How do you cover exposed hydrophobic side chains when charged groups lie all around them, each costly to pull out of water? That is the problem at this largely helical site on the disulfide bond formation protein DsbA from Streptomyces. Every structure and effect below comes from a computational prediction, and none has been measured.

The target sequence: MTDSSPARPVVLDVWCDLQCPDCHAALDDIRALCERYRDRLDVHLRHFPLEKNKHAYAAAQAAEEAVDQGKGWPYVEAVLARTAELAAAGEPLLLEVAAELGLDAEEFDTALIDGRHLLIVDADQAEGKAIGVTGTPTYVIDGERFDGGKSQEGLRERIEEIVDRLLA

The starting minibinder, 74 residues long: VPSNRFLLLEDPSSPEALAAAREQLGFAREAYRRSRGHPSEERHRRALELAEEVFEALLRLYEEAVERGEVPPQ

Modelled complex:
Amino acid sequence: MTDSSPARPVVLDVWCDLQCPDCHAALDDIRALCERYRDRLDVHLRHFPLEKNKHAYAAAQAAEEAVDQGKGWPYVEAVLARTAELAAAGEPLLLEVAAELGLDAEEFDTALIDGRHLLIVDADQAEGKAIGVTGTPTYVIDGERFDGGKSQEGLRERIEEIVDRLLA
Amino acid sequence: VPSNRFLLLEDPSSPEALAAAREQLGFAREAYRRSRGHPSEERHRRALELAEEVFEALLRLYEEAVERGEVPPQ
């Protein structure tokens, strides 16, 4: 019997700050890529909280807790839709989004306090710096890095060209 | 000079700093164990290595402070 396991998907890393409006704008391209490639493409959110965005670290930890509870992308999308509100309110917004998604509120609140996700966020940020990420969003695929703040028009098509080549 | 977030503790030689680092090491170990065989495994392995480095650094600072009589032994 041949192994029926799926082929290994292509990985796209997207280095994001969840308080960054440009990362919200990037969601359209990310959705289109996910719809086009389905299980053949994995989009990995990589955390890159910028120092100027005072609630970005907390938002990154909240997103990791949402991943643990099975609603990572819905949480990320909901927070990114409200970056001005995050900037003004901080943790109360993060808890409100969790409640709106039906997440376990007690566990979520504990996770924002006890630092359980801090190291994975710090490790992502350190890796981003090591490979030359200086802003968000930044896309990395097949060793190529693309700044999301430049040439956003045509960026999805360039990524599609790379994915198509890797899947061939 | 390290800019690691764990080394910005107010008193890095304190038993409280060491206890916090030990707790972070526990979280990182559990996250890595859950990630084994999944695409995120390498990401979590690197976070665990960071936790180990921070814990060992703080342990050395704590042991030196105990040796100098600045902090009581546990």

At the start, the binder's third helix lies against target Leu119 and Ile120 and reaches the nearby carboxylates. Its second helix meets target Asp114, Gly115 and Arg116, while Phe6 on its first helix touches target Leu118 and Leu119. Each candidate is built from, and compared with, the best design so far, which I call the reference.

The first candidate is p.Arg46Ala, in helix 3, where binder Arg46 forms a salt bridge with target Glu127. In prediction, it far outperforms the starting design and becomes the reference. Ala46 only grazes target Ala123, so new contacts do not explain the gain. Perhaps holding the long arginine here costs more than its salt bridge returns.

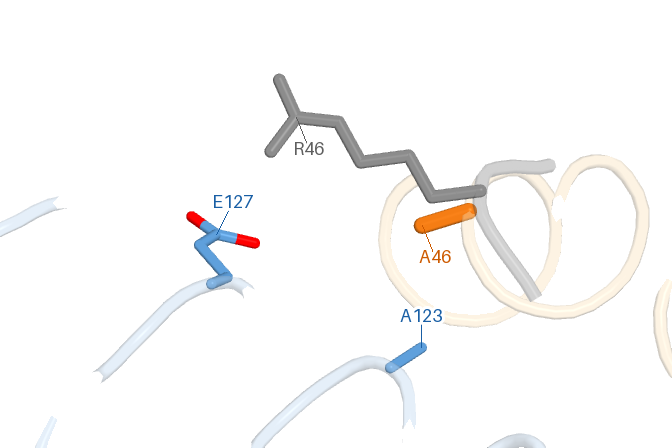
The p.Arg46Ala replacement, with the old side chain in gray, the new one in orange, and target Ala123 and Glu127 in blue. Only one of the repeated predictions is pictured each time, with dashes for its possible hydrogen bonds; the text goes by what most predictions agree on, which may be fewer bonds.

Next is p.Arg43Glu, also in helix 3. Binder Arg43 pairs with target Glu64 and Asp124 and lies against Ile120 and the target's own Arg46, despite the like charge. Predicted affinity after this replacement is greatly reduced. The binder can no longer be placed reliably, plausibly because a carboxylate now faces two others.

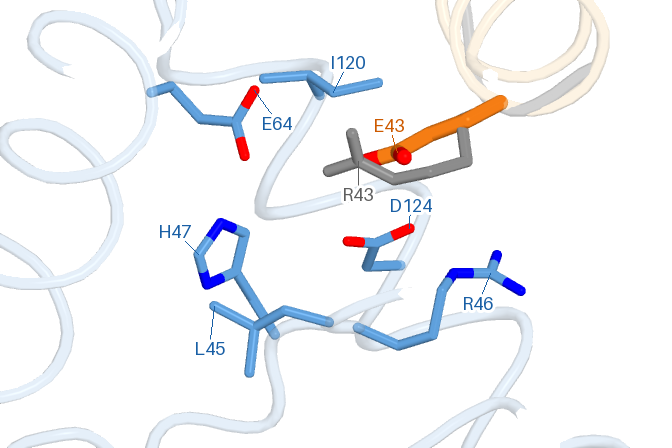
p.Arg43Glu superimposed on the reference pose, near target Arg46, Glu64, Ile120 and Asp124.

With p.Ala47Ile, a small helix 3 residue resting on target Ile120 becomes larger and branched. What this produces is weaker predicted binding. Ile47 reaches both Leu119 and Ile120 of the target, but binder Arg43 loses its packing against target Arg46, and binder Leu50 loses target Asp122. The added bulk may be nudging the helix out of position.

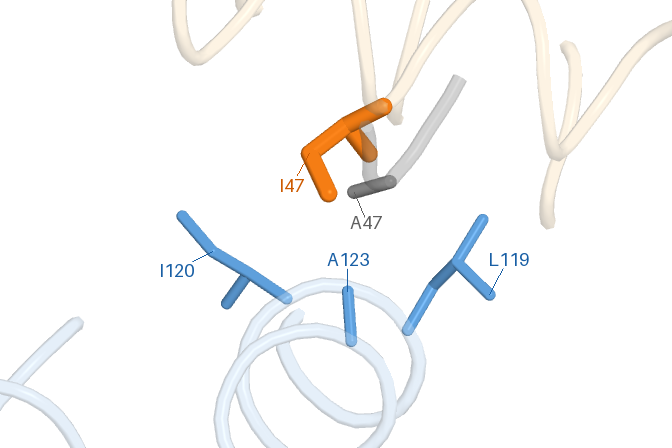
p.Ala47Ile beside target Leu119, Ile120 and Ala123.

In helix 2, p.Gln24Arg replaces a glutamine that hydrogen bonds to the backbone of target Gly115. This candidate is predicted to fall far short of the reference. No dependable complex emerges, though a compact amide may simply fit against this loop better than a long cation.

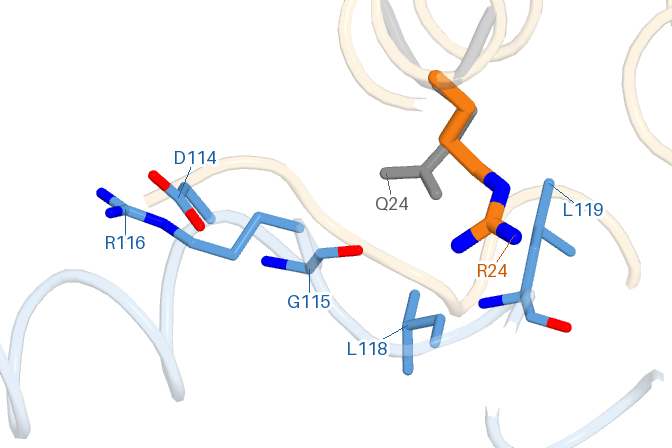
p.Gln24Arg overlaid on the reference pose, near target Asp114, Gly115 and Arg116.

The pair p.Pro39Leu + p.Ala46Glu alters a loop proline that brushes target Asp42 and His44, and the alanine beside target Ala123. Computed affinity drops sharply, and the binding arrangement becomes uncertain. Glu46 might be repelled by target Glu127, or the loop might need proline's rigidity; the two effects cannot be separated.

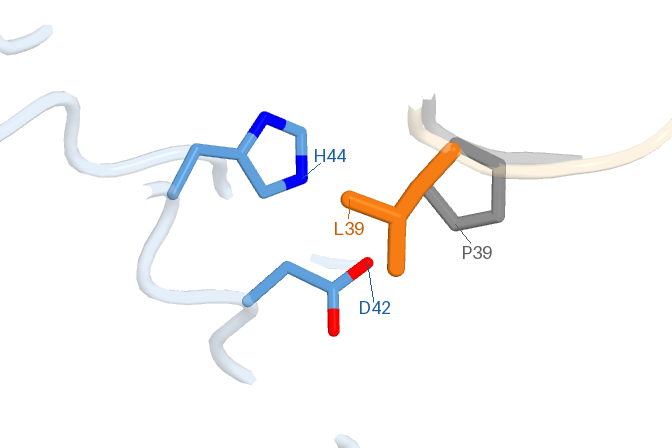
p.Pro39Leu mapped onto the reference pose, with target Asp42 and His44.

Now take p.Phe27Arg, in helix 2, where the phenyl ring lies across target Asp114, Gly115 and Arg116. The result is much weaker predicted binding, with no clear placement. A likely reading is that a broad packing surface is lost while a positive charge arrives beside target Arg116.

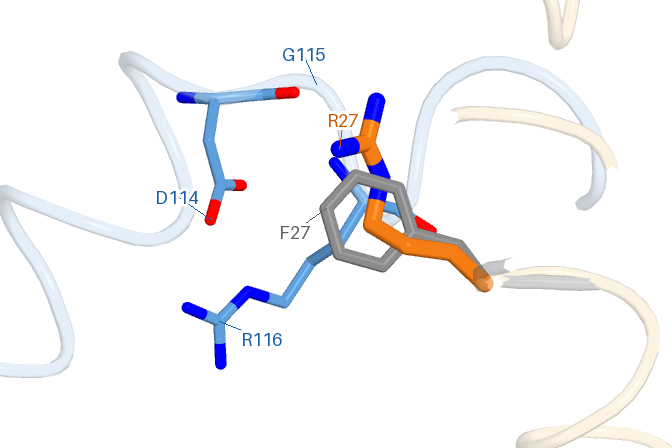
p.Phe27Arg set on the reference pose, against target Asp114, Gly115 and Arg116.

The replacement p.Leu50Tyr changes a helix 3 leucine in contact with target Leu119 and Asp122. As modelled, the binder underperforms the reference by a wide margin. Tyr50 keeps both partners and adds target Ala123, but binder His44 comes off target Ile120. As at position 47, a larger side chain seems to gain local contact at the expense of the whole helix's fit.

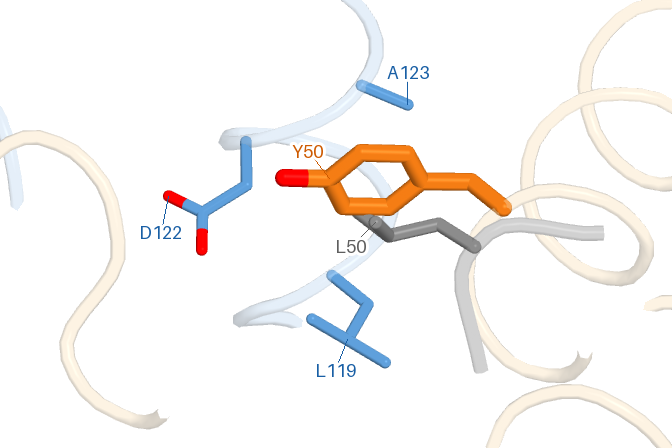
p.Leu50Tyr with target Leu119, Asp122 and Ala123.

In p.Gln24Leu + p.Arg34Glu, both changes fall in helix 2, where Gln24 bonds to the target Gly115 backbone and Arg34 forms a salt bridge with target Asp68. Expected affinity is far lower, and no trustworthy structure results. Leucine's side chain cannot hydrogen bond, and glutamate would face a like charge, so either or both could be responsible.

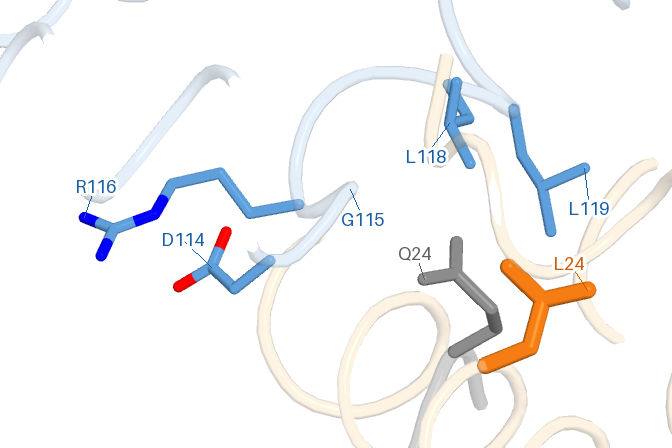
p.Gln24Leu superimposed on the reference pose, near target Asp114, Gly115 and Leu119.

With p.Arg43Ser, a small, neutral, polar residue replaces the arginine that bridges target Glu64 and Asp124. This yields far weaker computed binding and no settled orientation. Serine adds no negative charge, which suggests that losing the arginine's contacts is damaging even without repulsion.

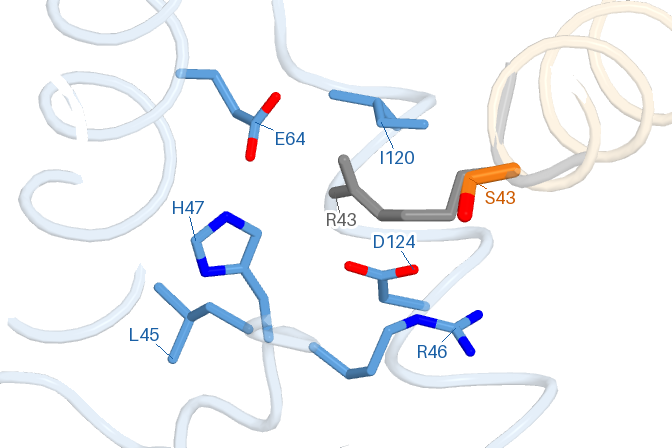
p.Arg43Ser overlaid on the reference pose, with target Glu64, Ile120 and Asp124.

The candidate p.Arg43Tyr puts an aromatic ring where the arginine lies along target Ile120 and Arg46. It performs far below the reference in prediction, and its position on the target is unresolved. Tyrosine offers packing surface and a hydroxyl, but presumably neither compensates for the missing positive charge.

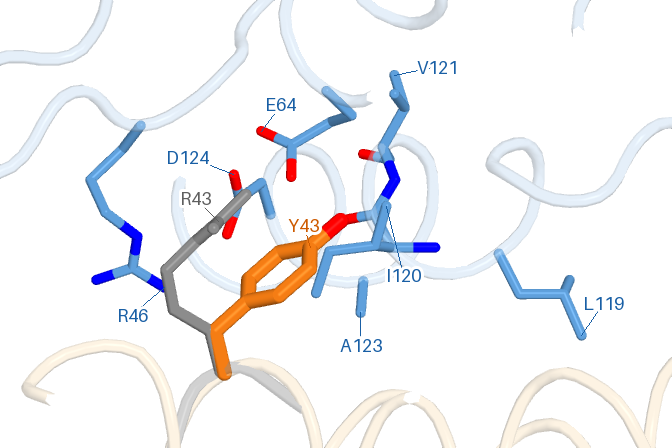
p.Arg43Tyr mapped onto the reference pose, among target Arg46, Glu64, Ile120 and Asp124.

Then comes p.Pro2Met + p.Arg43Trp. Pro2, in the binder's N-terminal loop, has no persistent target partner, while Arg43 holds target Glu64 and Asp124. Modelled affinity is greatly reduced, without a reliable complex. The single replacements at position 43 make tryptophan the likelier cause, although this pair does not isolate it.

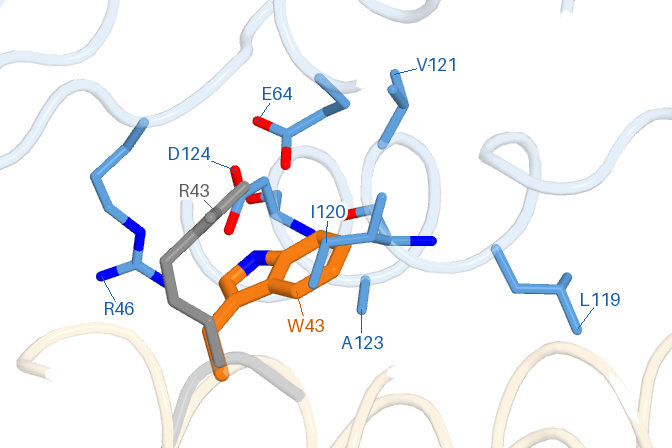
p.Arg43Trp set on the reference pose, near target Arg46, Glu64, Ile120 and Asp124.

The replacement p.Arg43Lys keeps a positive charge at the position facing target Glu64 and Asp124. It gives much weaker predicted binding, and the binder again has no clear seat. Charge alone therefore appears insufficient. Arginine's flat guanidinium reaches farther and donates hydrogen bonds across a wider span than lysine's amine, which may let it engage both carboxylates.

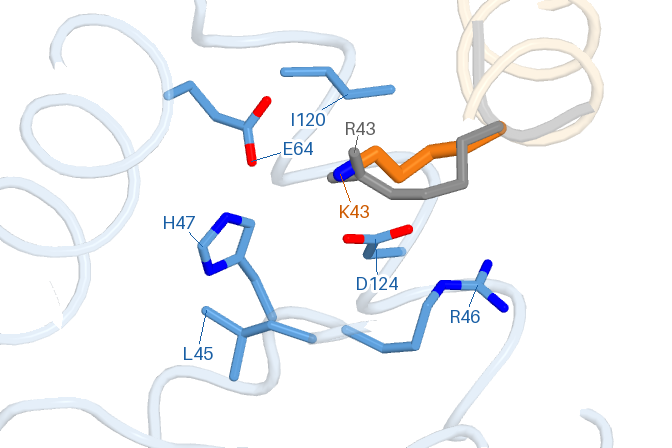
p.Arg43Lys superimposed on the reference pose, with target Glu64, Ile120 and Asp124.

In p.Arg5Ala + p.Phe27Ile, a helix 1 arginine with no consistent target contact in this reference changes along with the ring covering target Asp114 to Arg116. The candidate is predicted to trail the reference by a long way, and cannot be positioned with confidence. Branched isoleucine may be a poor substitute for a flat ring, but Ala5 could also contribute.

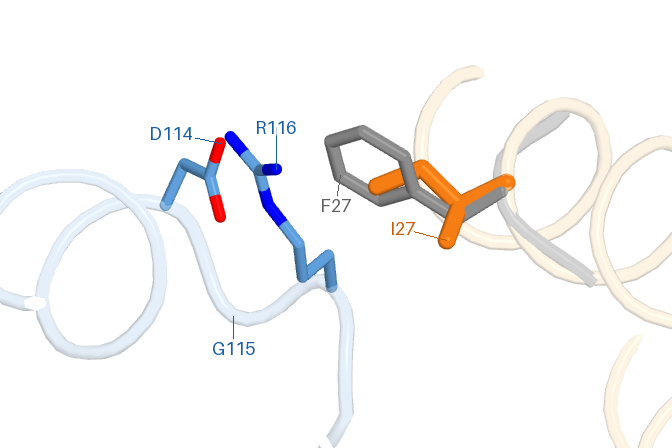
p.Phe27Ile overlaid on the reference pose, beside target Asp114, Gly115 and Arg116.

With p.Arg43Pro, proline enters helix 3 in place of the partner of target Glu64, Ile120 and Asp124. Predicted affinity falls steeply, leaving no dependable geometry to inspect. Like every other substitute here, proline lacks the guanidinium, and it may disturb the helix as well.

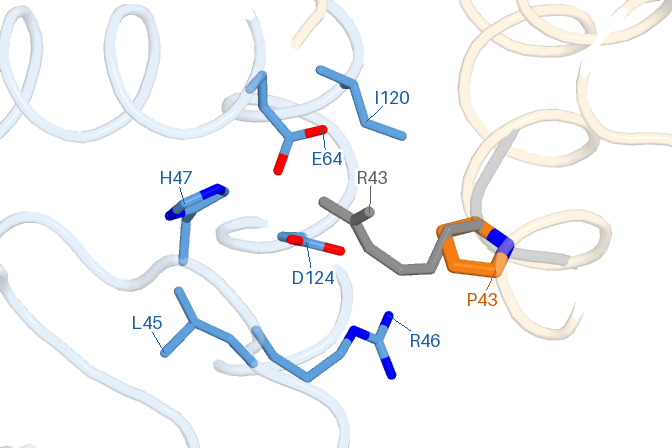
p.Arg43Pro mapped onto the reference pose, near target Glu64, Ile120 and Asp124.

The candidate p.Phe27Met exchanges the ring on target Asp114, Gly115 and Arg116 for a flexible hydrophobic chain. What follows is weaker modelled binding. Met27 retains only Arg116, and although binder Ala47 gains target Leu119, binder Arg34 loses its salt bridge to target Asp68. Taken with the arginine and isoleucine candidates, this suggests that the ring's shape matters beyond its hydrophobicity.

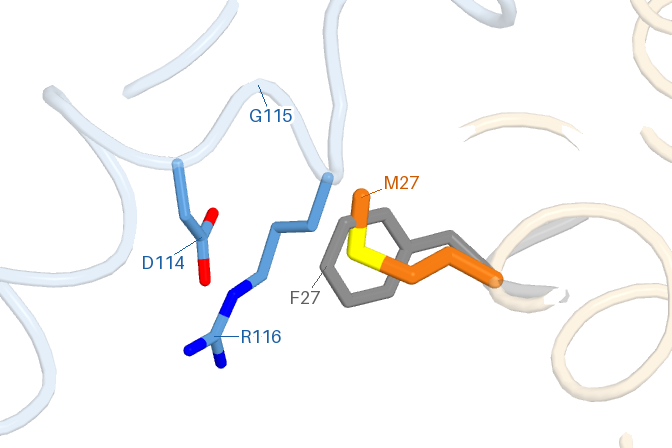
p.Phe27Met with target Asp114, Gly115 and Arg116.

In helix 3, p.Glu42Arg reverses the charge of a residue that has no lasting contact with the target. The binder is predicted to outperform the reference, so Arg42 is carried forward with Ala46. It forms a salt bridge with target Glu127, despite sitting near target Arg46. The new pair probably outweighs that repulsion, and position 42 may offer a better approach to Glu127 than binder position 46 does.

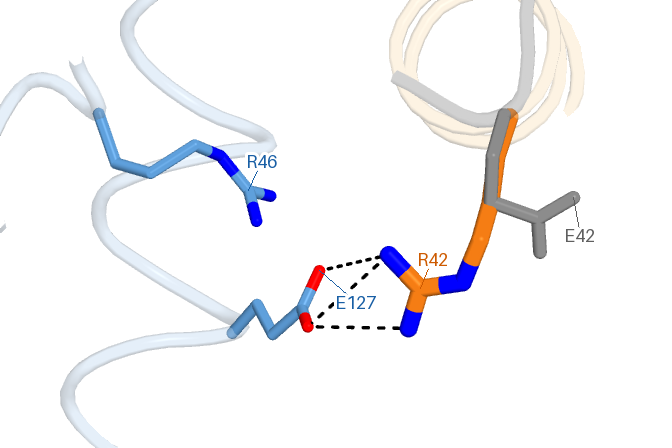
p.Glu42Arg with target Arg46 and Glu127.

Next is p.Arg5Phe + p.Ser40Gln. In the current reference, binder Arg5 hydrogen bonds to target Tyr57 and rests against it and Leu118, while Ser40 in helix 3 has no regular partner. Computed affinity improves, and both replacements join the reference. Phe5 only skims target Leu118, Leu119 and Asp122, and Gln40 just reaches target His44. However, binder Ser3 and the Asn4 backbone now hydrogen bond to target Asp122, and Asn4 settles against target Tyr57. A repositioned N-terminus may explain the gain, but neither replacement can be credited alone.

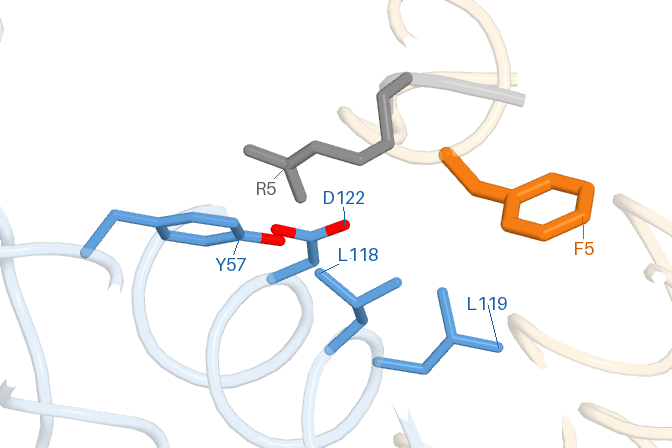
p.Arg5Phe near target Tyr57, Leu118, Leu119 and Asp122.

The pair p.Gln24Arg + p.His44Arg changes the glutamine, now bonded to the backbones of target Asp114 and Gly115, and a helix 3 histidine lying on target Ile120. It produces far weaker predicted binding. Arg24 keeps the Asp114 bond and touches target Gly115 and Leu119, while Arg44 stays on Ile120 and adds a salt bridge to target Glu64. Apart from the lost Gly115 hydrogen bond, these contacts do little to explain the drop. Arg24 is a reasonable suspect given its earlier result alone, but the effect of Arg44 is unknown.

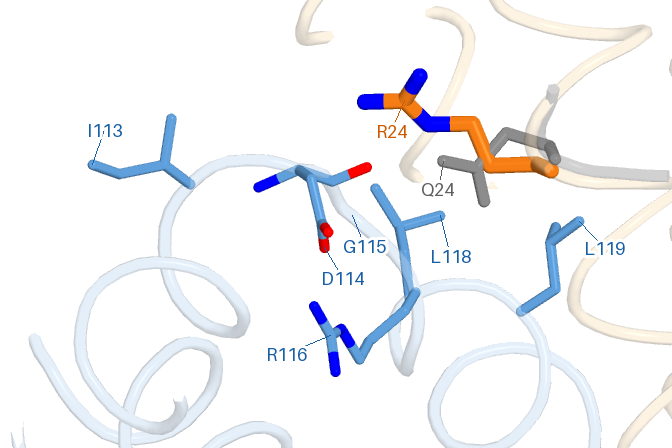
p.Gln24Arg beside target Asp114, Gly115 and Leu119.

The best design overall is p.Arg5Phe + p.Ser40Gln + p.Glu42Arg + p.Arg46Ala, which ranks far above the start in prediction and has a confidently modelled interface.

Its sequence: VPSNFFLLLEDPSSPEALAAAREQLGFAREAYRRSRGHPQERRHRAALELAEEVFEALLRLYEEAVERGEVPPQ

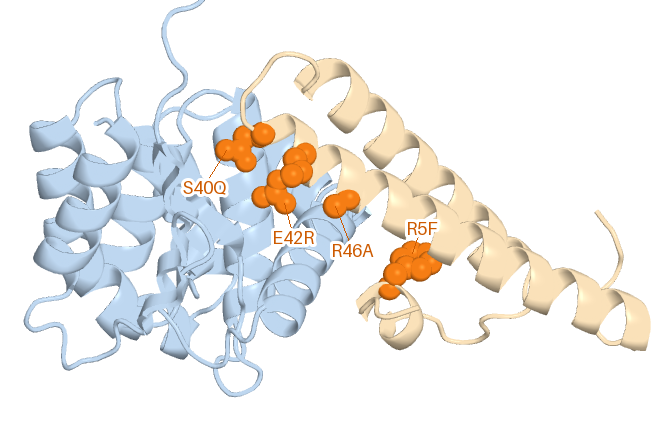
The whole final complex, with the target in pale blue, the binder in pale orange, and the side chains that differ from the start as orange spheres.

For a binder to this site, the predictions most clearly favor arginine at position 43, bridging target Glu64 and Asp124 while lying against Ile120. No substitute tried preserves predicted binding, even lysine. At the target's Asp114 to Arg116 stretch, they favor binder Gln24 for backbone hydrogen bonds and Phe27 for flat aromatic packing. Binder Arg34 pairs with target Asp68 and binder His44 covers target Ile120, though neither is changed on its own.

Around that core, the predictions favor reaching target Glu127 with arginine from binder position 42 and leaving alanine at 46. They also favor Phe5 and Gln40 together, with binder Ser3 and Asn4 bonding to target Asp122. Over target Leu119 and Ile120, they prefer Ala47 and Leu50 to the larger residues tried. The things to avoid, on this evidence, are added bulk at those two positions, arginine at 24 or 27, and acidic side chains facing the target's carboxylates.